A nanobody against krait basic phospholipase A2 3, substitution by substitution

The only tryptophan in this sequence of basic phospholipase A2 3, from Bungarus caeruleus, sat on a helix in the site addressed by a 119-residue nanobody. All structures and binding outcomes here were computed, and none came from an assay.

Target sequence: NLQQFKNMIQCAGTRTWTAYINYGCYCGKGGSGTPVDKLDRCCYTHDHCYNQADSIPGCNPNIKTYSYTCTQPNITCTRTADACAKFLCDCDRTAAICFASAPYNINNIMISASNSCQ

Starting nanobody: ELQLVESGGGLVQAGGSLTVSCAASGDISNILIMGWSRQAPGKERELVAEISIDGIINYADTVKGRFTISRDNAKNTLYLQMNSLKPEDTAMYYCAATQLRDGKLIHHWGQGTQVTVSG

Backbone model:
């Protein structure tokens, strides 16, 4: 769920989750245009991963609870037969690791309304 | 619904100071980030400053050391103190907020306040 993703972001990296809620064209809210940097590509990929969850009945990324552990900075998704839980945990884990490895450019904060995202 | 209203813009001479304000009203629940962007004629909108609910502040390099963002939680008002103003700071200044509502992030913008710096 969304709270678990927030916790993963802070497990894998050093920034709080609020750093990623209005960045580039895709971080936070879904968007448009070409991702502006590596971090924005992480967000684009994560958005796409969530869109694929639509094929799983009742699989809402914001509310579906999965099981994982954080041994900072390592995230481990718990093995499960629940297809939705497995899929969403993998989406979120991949994004949190991607965020932690990507450069953060303050010039790309709050740009979703700009021509760069059209 | 959340409403953002900017005020305090005006004409100021280069080297001068000005404070702009943004009053938040309506549904003010779960505002996670507030900030200021600006747009000069013919240019892209750019970040000026942001402050998160966790108190983390970011400034654009072009304003760092000259501008100070602050928030008064009791008044639900965001401030931008602008010192050492330059003609390049001339722009429409927009208040922005990111709100979490029903599991969704919603980006809000005010209508802007004009700041004009005469050289």
């Amino acid at each position: 769920n969304l709270q678990q993703f927030k916790n993963m972001i802070q497990c894998a990296g050093t920034r709080t989750w609020t750093a990623y809620i209005n960045y580039g064209c895709y971080c936070g809210k879904g968007g448009s245009g070409t991702p502006v940097d590596k971090l924005d590509r992480c967000c684009y990929t994560h958005d796409h991963c969530y869109n694929q969850a639509d094929s799983i009945p009742g699989c809402n990324p914001n509310i579906k609870t999965y099981s994982y552990t954080c041994t900072q900075p390592n995230i481990t998704c718990t093995r499960t037969a629940d297809a939705c839980a497995k899929f969403l945990c993998d989406c979120d884990r991949t994004a949190a690791i991607c965020f932690a490895s990507a450069p953060y450019n303050i010039n790309n904060i709050m740009i979703s309304a700009s021509n760069s995202c059209q | 619904e959340l409403q953002l209203v900017e005020s305090g813009g005006g004409l100021v001479q280069a080297g001068g100071s000005l404070t702009v304000s943004c009053a938040a009203s309506g549904d003010i629940s779960n505002i996670l980030i507030m900030g200021w962007s600006r747009q000069a004629p013919g240019k892209e909108r750019e970040l000026v400053a942001e402050i998160s609910i966790d108190g983390i502040i970011n400034y654009a390099d072009t304003v760092k050391g000259r501008f100070t963002i602050s928030r008064d939680n009791a008044k639900n008002t965001l401030y931008l103190q602008m010192n050492s103003l330059k003609p390049e700071d001339t722009a429409m200044y927009y208040c922005a907020a990111t709100q979490l509502r029903d599991g969704k992030l919603i980006h809000h913008w005010g209508q802007g306040t004009q700041v004009t710096v005469s050289g």

Numbering runs sequentially along each chain, not by an antibody scheme. In the starting model, the binder's CDR1 and CDR3 met around target Ile21, with CDR1 also reaching Trp17. CDR2 and framework Leu47 lay against the target's Ile109 and Met110 loop. Each variant was built on the template, meaning the best design up to that point.

1. His107Thr was classed as strongly affinity-reducing in the prediction. In CDR3, His107 had rested against target Asn22 and Lys29, and with threonine the complex could not be placed reliably. The shorter side chain probably covered that surface less well.

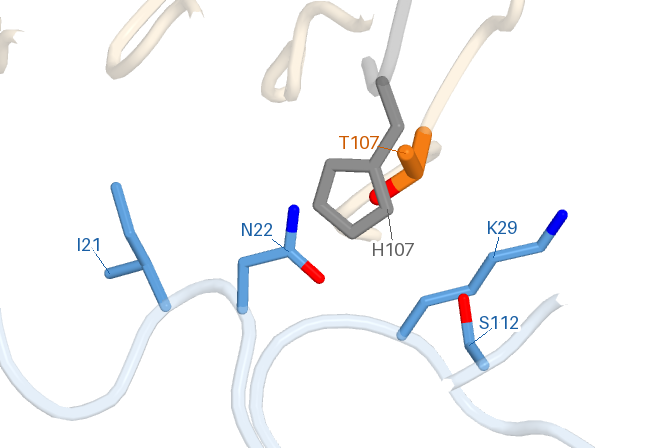
His107Thr, with the old side chain in gray, the new one in orange, and target Ile21, Asn22, Lys29 and Ser112 in blue. Dashes in these pictures mark polar contacts in a single prediction; the text counts only contacts that most of the models share.

2. Ile53Leu made the binder far inferior to the template in predicted binding. Ile53, in CDR2, had only grazed target Thr18, yet its isomer gave no dependable binding mode. So light a contact did not explain so large a loss.

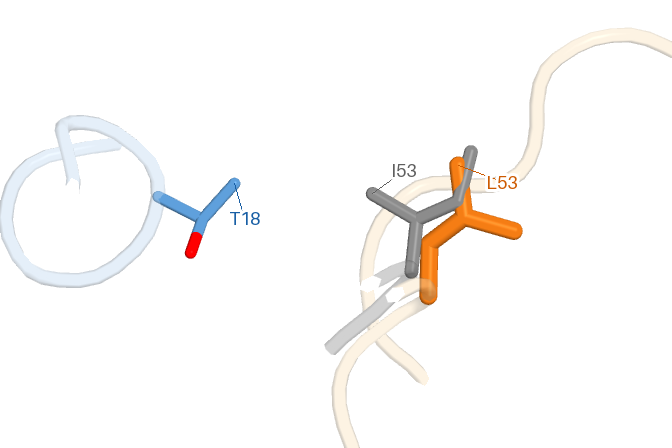
Ile53Leu beside target Thr18.

3. Following Leu32Trp, the modelled complex was much less stable. Leu32 in CDR1 had nestled against target Trp17 and Ile21, and the variant had no convincing docked arrangement. An indole was presumably too bulky for that space.

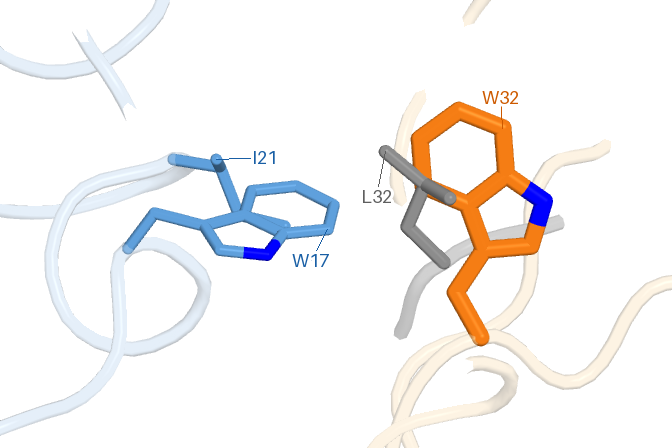
Leu32Trp with target Trp17 and Ile21.

4. Ile33Leu was predicted to enhance affinity slightly, and this variant became the template. The CDR1 residue kept its contact with target Ile21 and gave up Thr18. In the binder's framework, Glu44 gained a hydrogen bond to the backbone of target Asn115, and Trp109 met target Ala113. Moving the side-chain branch outward may have let the nanobody settle a little differently.

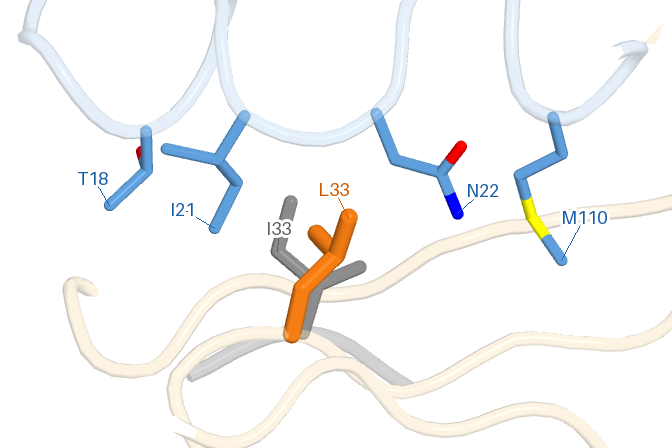
Ile33Leu among target Thr18, Ile21, Asn22 and Met110.

5. With Ile53Phe + Asn58Ile + Gly103Tyr, computed affinity fell far below the template's. In CDR2, Ile53 had brushed target Thr18 and Asn58 had lain against target Ile109, while Gly103 in CDR3 had made a backbone hydrogen bond with target Asn62. No trustworthy complex emerged, and the loss could not be assigned to any one substitution.

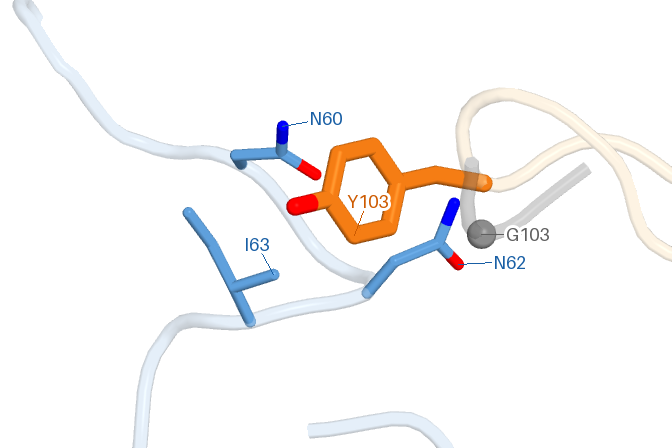
Gly103Tyr near target Asn60, Asn62 and Ile63.

6. What Glu50Trp did to predicted binding was reduce it sharply. Glu50 in CDR2 had touched target Ile109, and the tryptophan variant found no settled position. A hydrophobic neighbor does not guarantee room for a large ring, and crowding was a plausible cause.

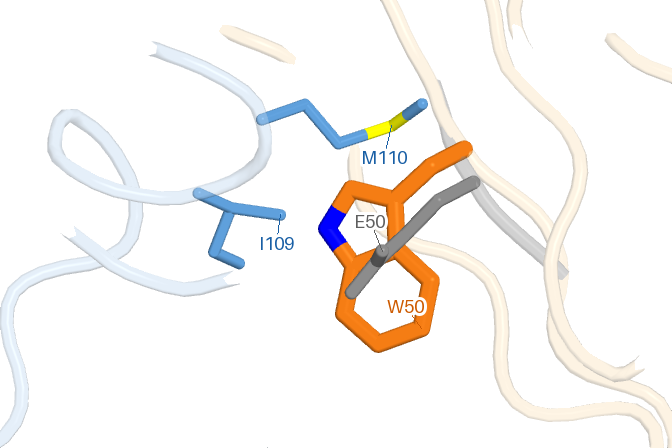
Glu50Trp with target Ile109 and Met110.

7. Ile28Thr + Leu100Glu + His107Thr came out as strongly affinity-reducing in the model. Ile28 in CDR1 had made no lasting target contact, and Leu100 in CDR3 had only skimmed target Leu2 and Lys6. The new interface was too uncertain to read. His107Thr had already been damaging alone, so this variant said little about its companions.

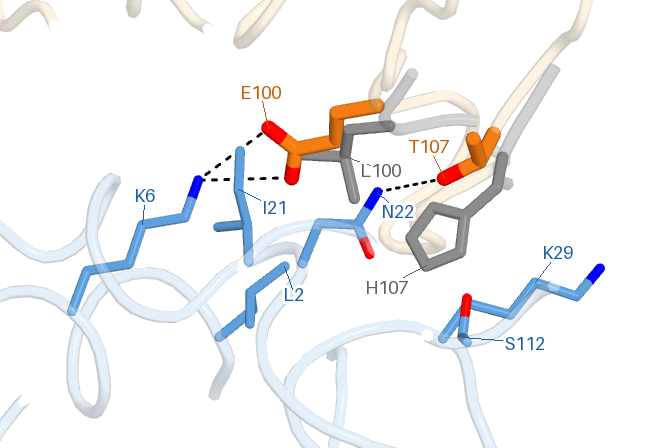
His107Thr and Leu100Glu with target Leu2, Lys6, Asn22 and Lys29.

8. Leu33Val left the binder far inferior to the template in expected binding. Leu33 had leaned on target Ile21, and with valine no clear binding mode remained. Leucine, isoleucine and valine ranked in that order, suggesting that this position needed reach as well as hydrophobicity.

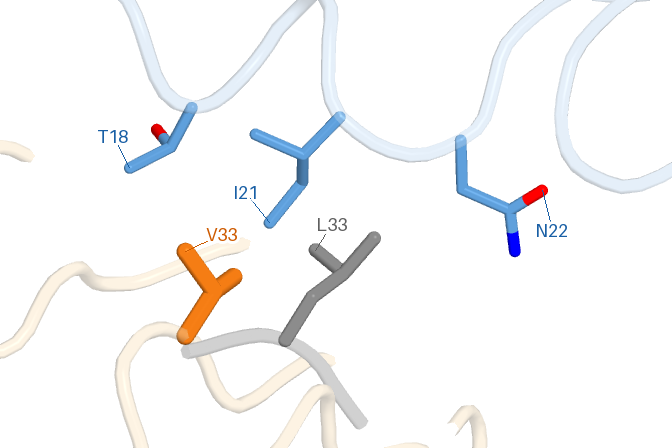
Leu33Val beside target Thr18, Ile21 and Asn22.

9. Following Thr98Val, the predicted complex was about equally stable, and the template kept threonine. In CDR3, Thr98 had touched target Ile21 and hydrogen-bonded to Asn22, whereas the similarly shaped valine simply rested against both. Binder Glu44 traded its bond to target Asn115 for one to Ser114, and binder Leu47 reached target Ile106. Binder Gly103 and Trp109 lost target Asn62 and Ala113, respectively. The hydroxyl appeared dispensable.

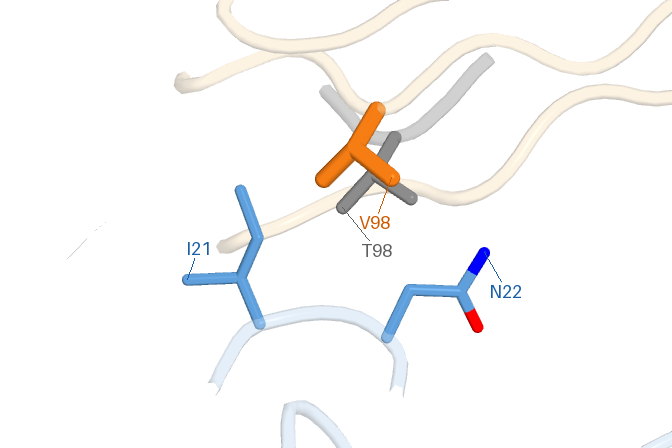
Thr98Val with target Ile21 and Asn22.

10. Asp54Glu + Leu105Tyr + His107Thr was predicted to reduce affinity, though with some doubt. In CDR2, Asp54 had hardly reached target Thr16 and Thr18, while the longer glutamate hydrogen-bonded to Thr16 and Trp17. In CDR3, Tyr105 kept leucine's contacts with target Ile21 and Gly28, and Thr107 bonded to target Asn22 but no longer covered Lys29. Binder Leu47 also lost target Met110, and binder Glu50 lost target Ile109. The new hydrogen bonds apparently did not repay the lost packing.

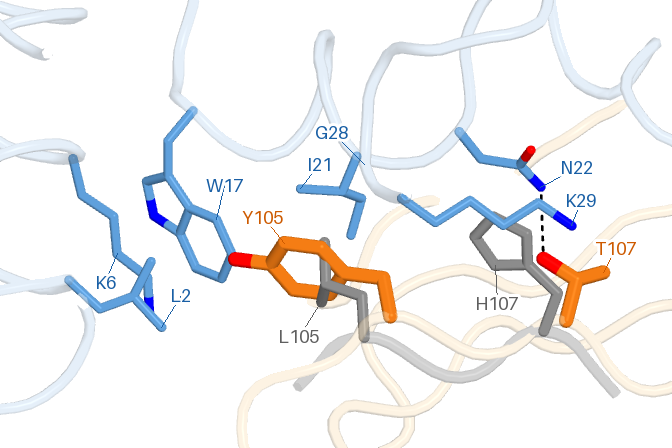
Leu105Tyr and His107Thr with target Ile21, Asn22, Gly28 and Lys29.

11. With His107Thr alone, now on the Leu33 template, computed affinity dropped steeply. The ring that had covered target Asn22 and Lys29 was gone, and the binder again lacked a reliable placement. By comparison, Asp54Glu, Leu105Tyr or both seemed to have cushioned this loss in variant 10.

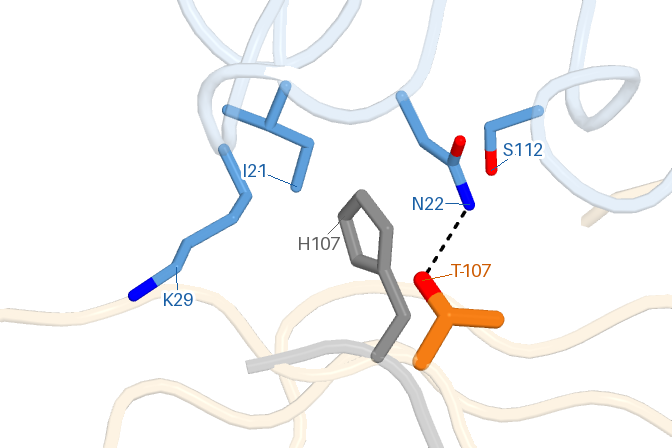
His107Thr among target Ile21, Asn22, Lys29 and Ser112.

12. The effect of Leu32Ser + Ala96Phe + His107Leu on predicted binding was a large reduction. Binder Leu32 had contacted target Trp17 and Ile21, Ala96 in CDR3 had touched target Met110, and His107 had met target Asn22 and Lys29. Serine offers little hydrophobic surface and phenylalanine needs far more room than alanine, but without a credible complex or separate variants, the three effects could not be untangled.

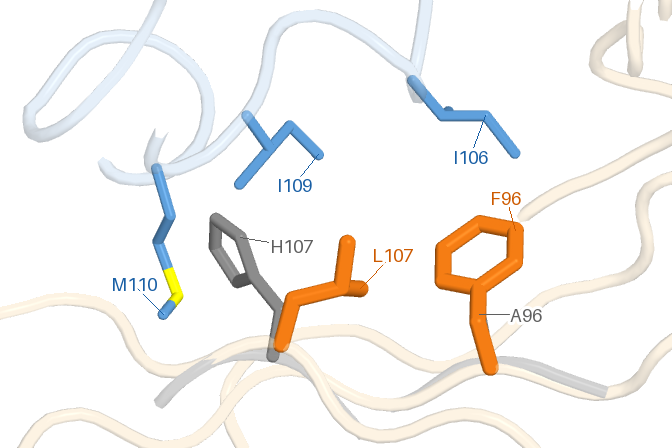
His107Leu and Ala96Phe, with the old binder overlaid on the new pose, near target Ile106, Ile109 and Met110.

13. His107Tyr was classed as affinity-reducing by the prediction. Tyrosine kept the contacts with target Asn22 and Lys29, added Ser112, and hydrogen-bonded to the backbones of Ile21 and Lys29. Elsewhere, however, binder Glu44, Leu47 and Gly103 lost their contacts with target Asn115, Met110 and Asn62, respectively. The larger ring may have gained locally by shifting the rest of the binder.

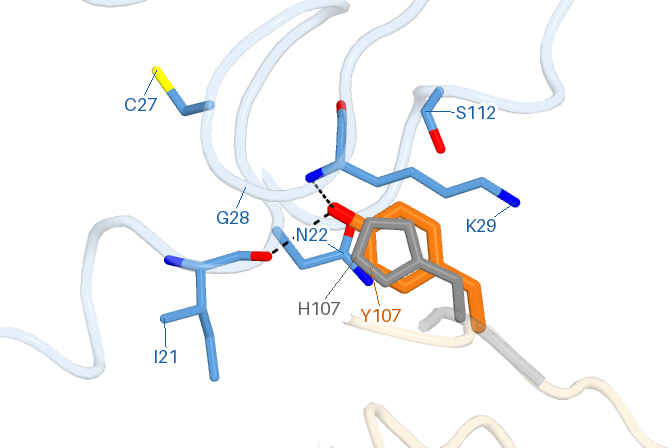
His107Tyr with target Ile21, Asn22, Lys29 and Ser112.

14. Ile53Phe + Leu100Glu + Gly103Tyr made the binder superior in predicted binding, and all three entered the template. Phe53 lay against target Trp17 and Thr18, where isoleucine had made only glancing contact with the threonine. Glu100 replaced a marginal leucine contact with a salt bridge to target Lys6. Tyr103 exchanged glycine's backbone hydrogen bond for packing against target Asn62 and Ile63, and binder Glu44 lost its bond to target Asn115. Added aromatic surface and charge pairing both plausibly helped, although this comparison did not separate them.

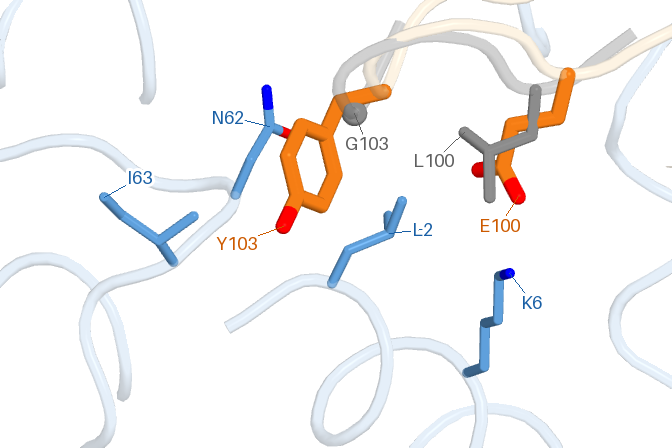
Gly103Tyr and Leu100Glu with target Leu2, Lys6, Asn62 and Ile63.

15. Following Asn58Ile, the modelled complex was more stable, and the substitution was kept. Asparagine had touched only target Ile109, whereas isoleucine also reached Ile106, a likely better match for this nonpolar patch. Binder Glu50 shifted from target Ile109 to Met110. This design differed from the much poorer variant 5 only by Leu100Glu, so the glutamate mattered greatly in this background, perhaps by anchoring CDR3 to target Lys6.

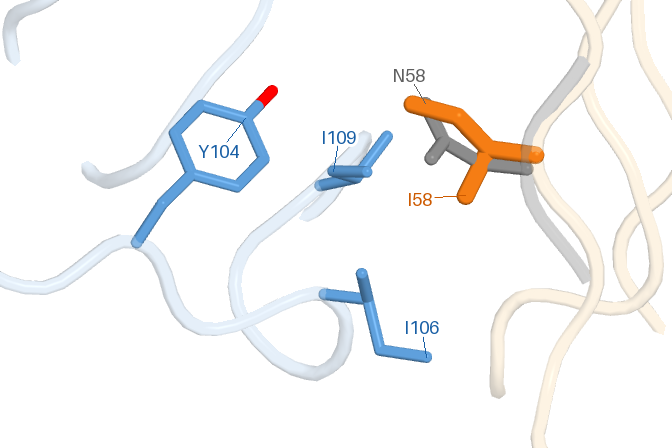
Asn58Ile beside target Tyr104, Ile106 and Ile109.

The best design overall was variant 15, carrying Ile33Leu + Ile53Phe + Asn58Ile + Leu100Glu + Gly103Tyr. It was predicted to bind far better than the start, with a confidently modelled interface.

Final nanobody: ELQLVESGGGLVQAGGSLTVSCAASGDISNILLMGWSRQAPGKERELVAEISFDGIIIYADTVKGRFTISRDNAKNTLYLQMNSLKPEDTAMYYCAATQERDYKLIHHWGQGTQVTVSG

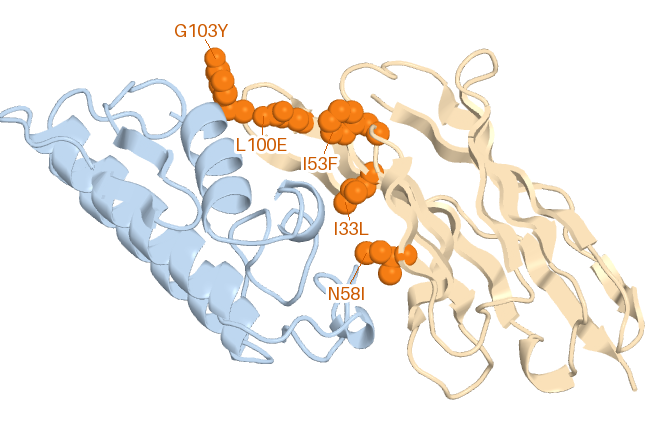
The whole final complex, with the target in pale blue, the binder in pale orange, and side chains that differ from the start as orange spheres.

The predictions favored a binder that covered two hydrophobic patches with well-sized side chains. Around target Trp17 and Ile21, that meant leucines at binder positions 32, 33 and 105, phenylalanine at 53, and threonine or valine at 98. Against target Ile106, Ile109 and Met110, it meant binder Leu47, Ile58, Trp109 and the small Ala96. They also favored histidine at binder position 107, against target Asn22 and Lys29, and glutamate at 100, facing target Lys6. Binder Phe53, Ile58 and Tyr103 were favored only in designs that also had this glutamate. The changes to avoid in the binder were tryptophan at 32 or 50, valine at 33, leucine at 53, and the tested replacements for His107, including those that added local hydrogen bonds while packing was lost elsewhere.